# Varying an antibody against a phytoplasma S1 domain

The starting design is an antibody Fv modelled against the strands and adjoining loops of its target, the S1 motif domain of polyribonucleotide nucleotidyltransferase from Aster yellows witches'-broom phytoplasma. All structures and binding effects here are computed rather than measured, and may be mistaken.

Target sequence: GTCYQASILRFLSDKQGKMIGAVAQVCPGIEGLIHVNKMKFQKITDVLKIGETVLVKCTKINERGRIDFLLLPKK

Starting design: VH: QVQLVQSGAEVKKPGASVKVSCKGSGYTFTRVLIHWVRQAPGQRLEWIGEILVKYGDTKYNQKFKGRVTLTVDISASTAYMELSSLRSEDTAVYYCARIEGLDHFDIWGQGTLVTVSS VL: DVVMTQSPLSLPVTPGEPASISCRSSQSLDDEDIDTLLNWYLQKPGQSPQLLIYGGSNRFSGVPDRFSGSGSGTDFTLKISRVEAEDVGVYYCMQAFQSPRTFGQGTKVEIK

Structure prediction before any mutation:
């Protein structure tokens, strides 16, 4: 439930080669994936850049221990 | 054009330290990860670590923990790798490489030969 | 660490003929959502590595379409449909699925 500041590290694609999200780091060793899960046609690299600090909320941890983040609005 | 230019070859004795530089140009230096990879003669490539340039956050291959330090000088657009307590098996070509988008190394430096000998 | 094993380690080829390089990982690189974090690099003689394939099958910008990547789970393949003289060098697979990132031994492709 708690919001965290995170830094964008790199981007990942889905199995069709589409960019589906960004890897964000809360602190060294704690990373998660921000999914682009909505507004069709928006390219995640138009919204986020490597090194950018964003606000995130942990939404789940998958079977392999990957943390999923929800990107939160600024302020 | 985008490039990474590394410092020249070094010859060191066992127990010494070496600091290799990697200067970036043609892109926004603070919007990348810089990774370091080495290749000993006749051996496979080996990942050393990474640094998030904007904040200096690092991640290291545990094999090198305690001996490697990655740093950046943003004003000089330069990343550095320092390896201490050198041994003969550290003789290798050391490369820097960047991630600027998707998780892959799209640009590599030219390599820096570090030779460790008595 | 994930161990990456390539075969063959040496691959003499005749120009114009196909070539195939295998890369096997010590554990599955599959994920339910994301593309396989497996990349292929070519190191031409005297040069730094250069990216060919990322995400298992996506050609990097400027890479000729004679190069293709495929595979899933633990088994991955790089194919060159018709080898050209400029394709000589050492080919490496690399996984970025789990830290530390690890490379295969390399496959040396040379003209026979």
């Amino acid at each position: 439930g708690t919001c965290y500041q995170a830094s964008i590290l790199r981007f990942l694609s889905d199995k069709q080669g589409k960019m589906i999200g960004a890897v964000a780091q809360v602190c060294p060793g704690i990373e998660g994936l921000i999914h682009v899960n909505k507004m069709k046609f928006q390219k995640i690299t138009d919204v986020l850049k490597i090194g950018e600090t964003v606000l995130v909320k942990c939404t789940k941890i998958n079977e392999r221990g990957r943390i999923d983040f929800l990107l939160l609005p600024k302020k | 054009q985008v490039q990474l230019v590394q410092s020249g070859a070094e010859v060191k004795k066992p127990g010494a330290s070496v600091k290799v530089s990697c200067k970036g140009s043609g892109y926004t230096f603070t919007r990348v990860l810089i990774h370091w990879v080495r290749q000993a003669p006749g051996q496979r490539l080996e990942w050393i670590g990474e640094i998030l340039v904007k904040y200096g956050d690092t991640k290291y291959n545990q094999k090198f923990k305690g001996r490697v330090t990655l740093t950046v000088d943003i004003s000089a657009s330069t990343a550095y790798m320092e390896l201490s307590s050198l041994r003969s098996e550290d003789t290798a070509v050391y490369y820097c490489a960047r991630i600027e988008g998707l998780d892959h190394f799209d640009i590599w430096g030219q390599g820096t030969l570090v030779t460790v000998s008595s | 660490d994930v161990v990456m094993t390539q075969s063959p380690l040496s691959l003499p080829v005749t120009p114009g003929e196909p070539a195939s390089i295998s890369c096997r990982s010590s554990q599955s690189l599959d994920d339910e959502d994301i593309d396989t974090l497996l990349n292929w690099y070519l190191q031409k003689p005297g040069q730094s590595p250069q990216l060919l394939i990322y995400g298992g099958s996506n050609r990097f910008s400027g890479v000729p379409d004679r190069f293709s990547g495929s595979g899933s789970g633990t088994d991955f393949t790089l194919k060159i449909s018709r080898v050209e003289a400029e394709d000589v060098g050492v080919y490496y697979c690399m996984q970025a699925f789990q830290s530390p990132r690890t490379f295969g031994q390399g496959t040396k492709v040379e003209i026979k």

Numbering runs sequentially along each chain, not by an antibody scheme, and binder residues are marked heavy or light.

In CDR-H3, heavy G101 and D103 make backbone hydrogen bonds with target F11, heavy D103 forms a salt bridge with target R10, and heavy L102 rests against target F11, L12 and M19. The other heavy loops cover target L9 and reach K49, G51 and T53. In CDR-L1, light I34 and L37 meet target L12, while acidic side chains pair with target R64 and R66.

Each step is compared with the reference, meaning the best design so far.

1. Does heavy L102N + light D31P do anything to binding at all? Yes, it greatly weakens predicted binding, so the reference stays. Heavy L102 had nonpolar contact with target F11, L12 and M19. Light D31 had salt bridges to target R64 and R66 and a backbone hydrogen bond to target K15. Asparagine makes the first site polar, while proline removes the charge and restricts the backbone at the second. The variant cannot be placed reliably on the target, and this step alone cannot assign the blame.

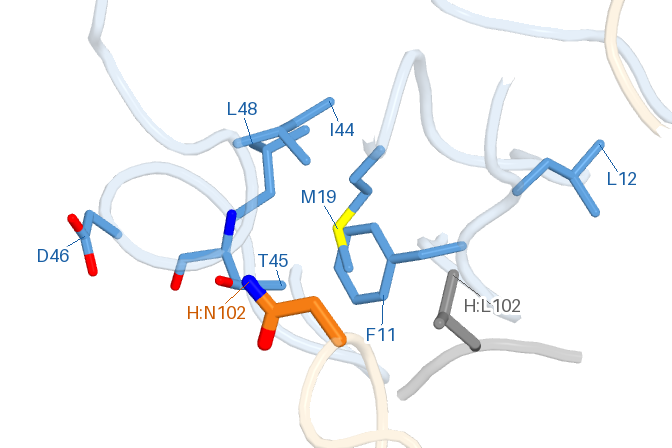
Heavy L102N, laid onto the earlier design's pose near target F11, L12 and M19, with the old side chain gray, the new one orange and target residues blue. Here and below, any dashes link polar atoms that lie close in one sampled model; a bond that most other predictions lack is treated as absent in the text.

2. Does light D35A push affinity up or down? Up, by prediction, and this variant becomes the reference. Alanine keeps the backbone hydrogen bond with target S13 and the contact with target D14, giving up the one with K15. Removing a negative charge beside target D14 plausibly relieves repulsion. Other contacts shift too: light D31 gains a hydrogen bond to target N62, and light D33 loses its salt bridge to target R66.

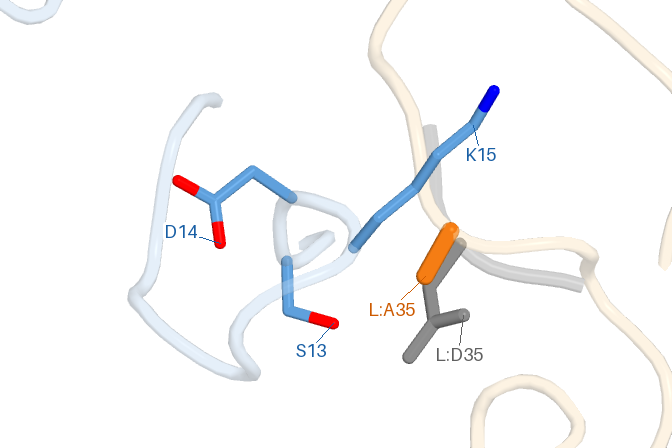
Light D35A beside target S13, D14 and K15.

3. Does heavy L33I + heavy L102F compromise binding relative to the reference? Yes, modelled binding suffers badly, and neither replacement is kept. Heavy I33 touches target L9 as leucine did. Heavy F102 still meets target F11, L12 and M19, but no longer S13. Nearby, heavy I99 loses contact with target R10, and heavy D103 loses its backbone bond to target F11. The larger ring may displace CDR-H3, though the two replacements' effects cannot be separated.

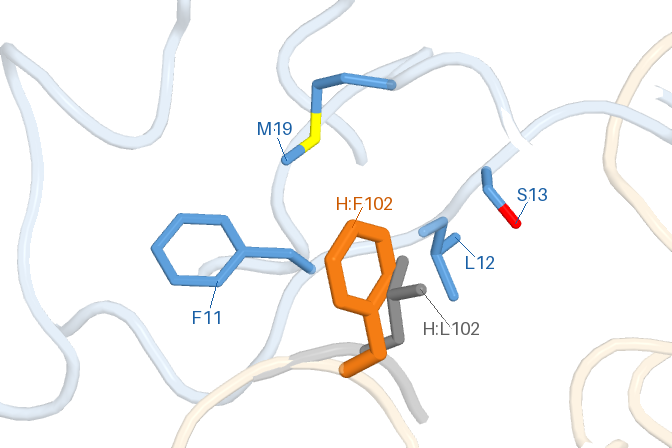
Heavy L102F with target F11, L12, S13 and M19.

4. Would you keep the heavy L102Y variant or drop it? Drop it; predicted binding suffers. Tyrosine reaches the same target residues as leucine, and light S57 and N58 gain hydrogen bonds to the target backbone. However, the bonds from light A35 to target S13 and from light D33 to target H35 disappear. Fitting an aromatic ring here may cost CDR-L1 some of its hold.

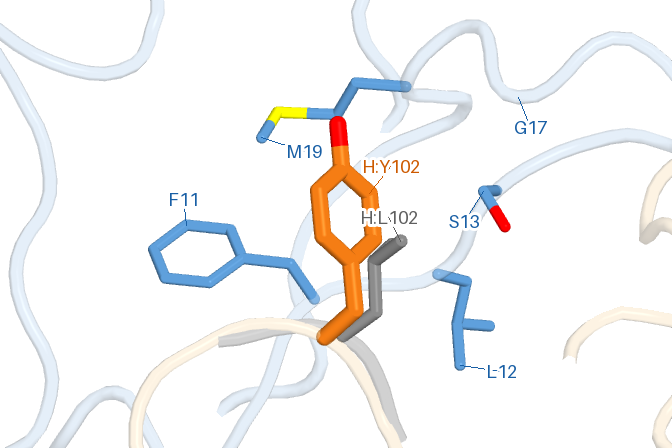
Heavy L102Y among target F11, L12, S13, G17 and M19.

5. Does heavy R31Y have any effect on binding? Yes, it is predicted to weaken it, so arginine stays. Both side chains lie against target K49, and tyrosine removes the closeness of two positive charges, which sounds helpful. Far from this site, light D33 loses its hydrogen bond to target H35, but the local contacts do not explain the decline.

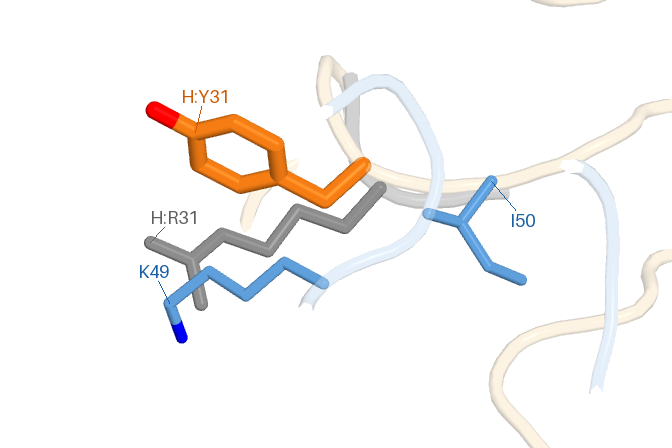
Heavy R31Y next to target K49 and I50.

6. Which way would you expect heavy K54T + light E32S to move affinity? Sharply down, in the calculation, leaving the reference unchanged. Heavy K54 rested on target G51, while light E32 had a salt bridge to target R66 and hydrogen bonds to target N62 and K15. No dependable bound arrangement emerges for the variant. Short, neutral serine cannot supply that salt bridge, but shortening heavy K54 could matter too.

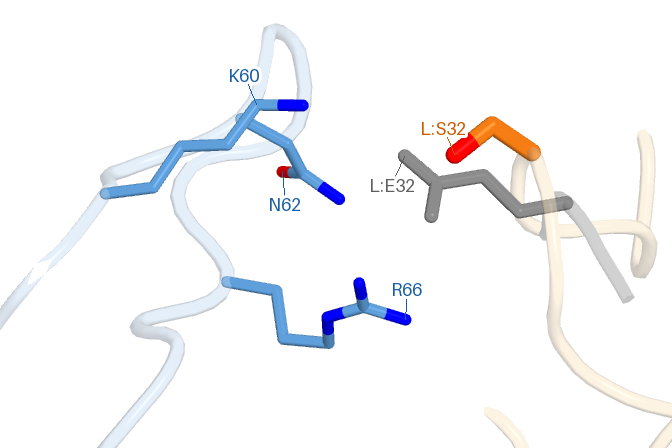
Light E32S with target K60, N62 and R66.

7. Does light R101W compromise binding? Yes, the predicted loss is large, and arginine is retained. Tryptophan replaces a positive charge near target R10 with a ring lying against it. Meanwhile, heavy D103 loses its backbone bond to target F11, and light E32 its hydrogen bond to target N62. The bulky ring may disturb the neighboring loops enough to outweigh any relief from repulsion.

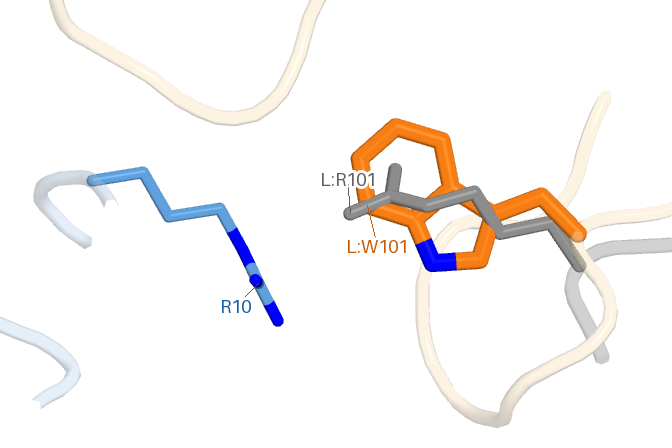
Light R101W beside target R10.

8. Is light T36P + light F97L one to keep or drop? Keep it; computed binding improves, making this the reference. Light T36 had no lasting target contact, and proline just grazes target K15. Light F97 lay against target R64, which leucine only brushes, and light D31 now settles against that arginine. Proline may steady CDR-L1, or leucine may leave more room around target R64, but neither can be credited alone.

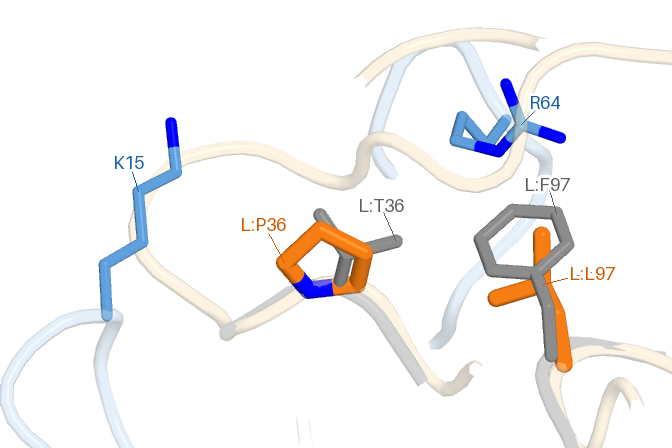
Light T36P + light F97L with target K15 and R64.

9. Does heavy I34M do anything to binding? Not really, it is predicted to be neutral, and the reference stays. Although this position belongs to CDR-H1, neither isoleucine nor methionine keeps up any contact with the target. Exchanging one nonpolar side chain for another probably leaves the binding surface much as it was.

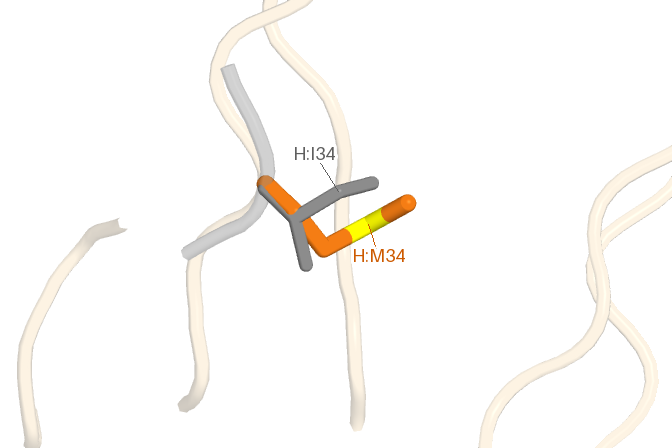
Heavy I34M, with no target residue close enough to be drawn.

10. What is your guess for light Y54F: affinity up or down? Neither direction, the prediction suggests, so tyrosine remains. This framework position only skims target S13 with either ring. The replacement removes just a hydroxyl group, which apparently contributes little at the edge of the interface.

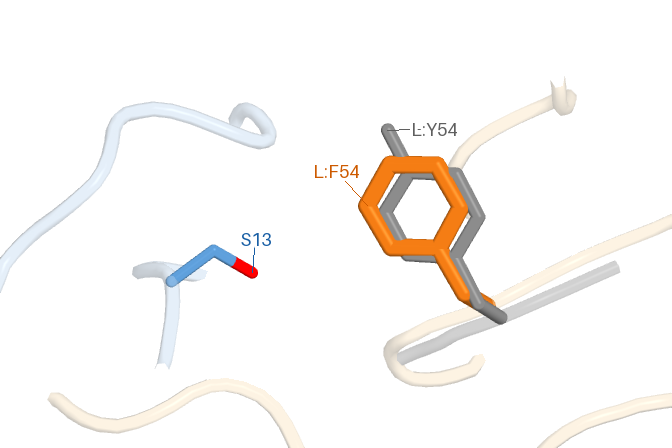
Light Y54F near target S13.

11. Does light D31A compromise binding relative to the reference? Yes, modelled binding is weaker, and aspartate stays. It hydrogen-bonded to target N62, lay against target R64 and R66, and formed a salt bridge with the latter. Alanine keeps only glancing contact with the arginines, and neighboring light E32 also loses its bond to target N62. This basic patch appears to favor a carboxylate, which offers both negative charge and hydrogen-bond acceptors.

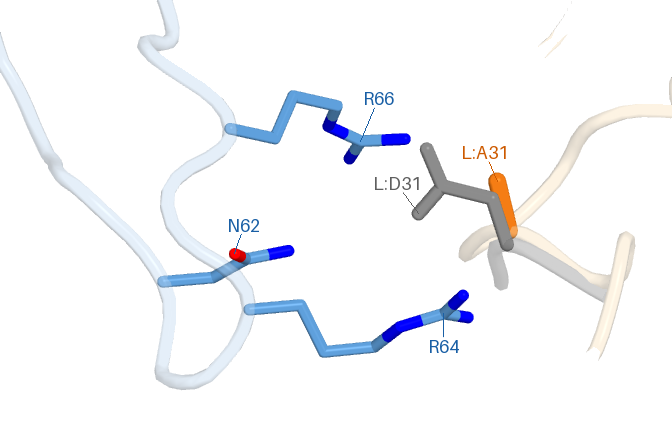
Light D31A with target N62, R64 and R66.

12. Would you keep light L97D or drop it? Either way; predicted binding hardly shifts, and the reference retains leucine. Aspartate turns a faint contact with target R64 into a salt bridge, and light D31 gains one to the same arginine. The cost of pulling water away from these charges may cancel the attraction.

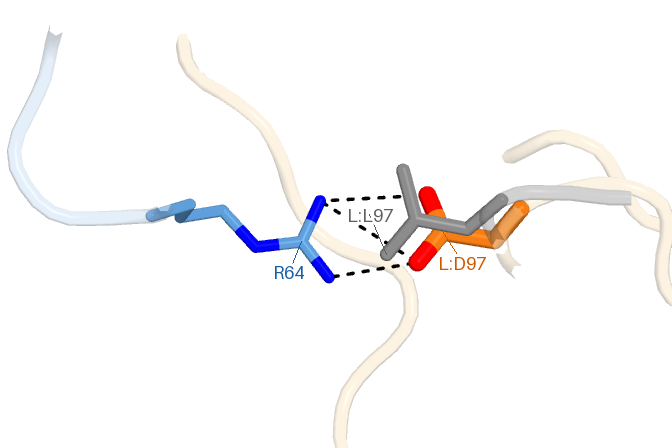
Light L97D beside target R64.

13. Does heavy Y55R change binding at all? Yes, it strengthens predicted binding and gives a new reference. Arginine hydrogen-bonds to target T53, just as tyrosine did. Its positive charge might suit nearby target E52, although no salt bridge is seen. Elsewhere, light E32 no longer sits close to the like charge of target D68. The contacts leave the cause uncertain.

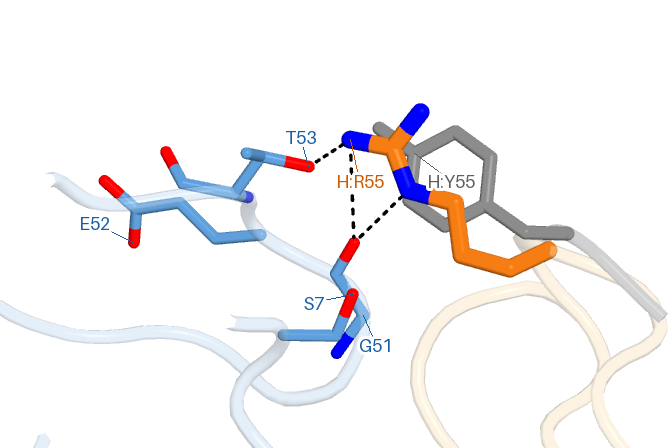
Heavy Y55R with target S7, G51, E52 and T53.

14. Does heavy R55K + light I34L push affinity up or down? Neither, it seems from the calculation, and the pair is not carried forward. Lysine preserves the positive charge and the hydrogen bond to target T53, adding one to target S7. Leucine stays against target L12 and L33 while trading target R66 for I20. Both replacements conserve the chemistry, which may explain the tie, though opposing effects could also cancel.

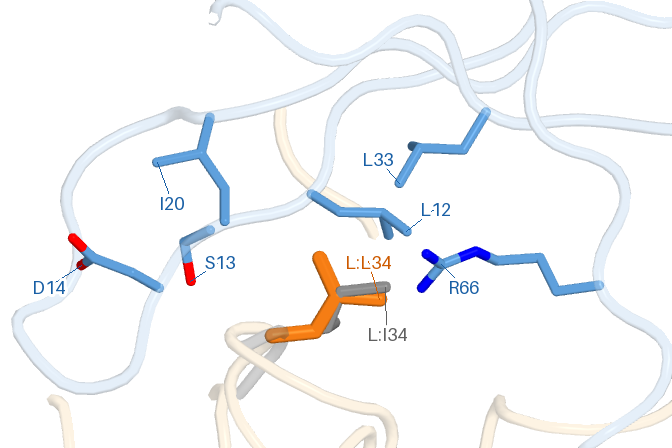
Light I34L among target L12, I20, L33 and R66.

15. Does heavy L102N on its own compromise binding? No, it is predicted to roughly match the reference, which stays. Asparagine gives up leucine's contacts with target F11 and L12, but keeps M19 and hydrogen-bonds to S13. Heavy D103 now touches target L12, perhaps helping to compensate. This points to light D31P, or the combination, as the trouble in step 1, although the surrounding design has since changed.

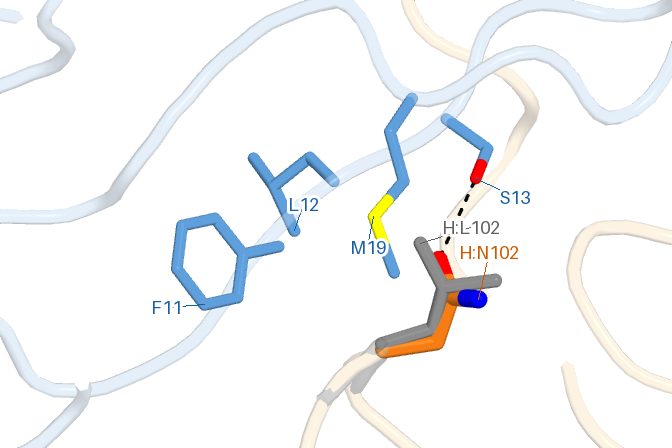
Heavy L102N with target F11, L12, S13 and M19.

The best design overall is the reference from step 13, carrying heavy Y55R + light D35A + light T36P + light F97L. Its predicted binding is far better than the start's, and its interface is modelled with confidence.

Final design: VH: QVQLVQSGAEVKKPGASVKVSCKGSGYTFTRVLIHWVRQAPGQRLEWIGEILVKRGDTKYNQKFKGRVTLTVDISASTAYMELSSLRSEDTAVYYCARIEGLDHFDIWGQGTLVTVSS VL: DVVMTQSPLSLPVTPGEPASISCRSSQSLDDEDIAPLLNWYLQKPGQSPQLLIYGGSNRFSGVPDRFSGSGSGTDFTLKISRVEAEDVGVYYCMQALQSPRTFGQGTKVEIK

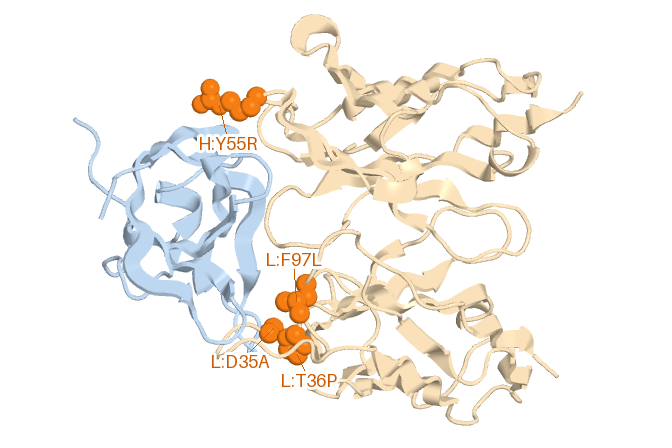
The whole final complex, with the target pale blue, the binder pale orange and the side chains that differ from the start as orange spheres.

So what does this target want from a binder? The predictions favor CDR-H3 lying along the target strand from R10 to S13, with heavy G101 and D103 bonded to the backbone of target F11 and the heavy D103 carboxylate paired with target R10. Aliphatic side chains flank this anchor: heavy L33 and L52 on target L9, and light I34 and L37 on target L12. Heavy position 102 accepts leucine or the similarly sized asparagine.

They also favor acidic residues at light 31 and probably light 32, facing target N62 and R66, but a small neutral alanine at light 35, beside target D14. Heavy 55 does well with a positive hydrogen-bond donor near target T53, and light P36 and L97 are favored as a pair.

The changes to avoid, on these predictions, are stripping the acids that face target R66 and putting aromatic rings at heavy 102, heavy 31 or light 101. At the last two, arginine fares better than the ring tried in its place, even with a positive target residue nearby.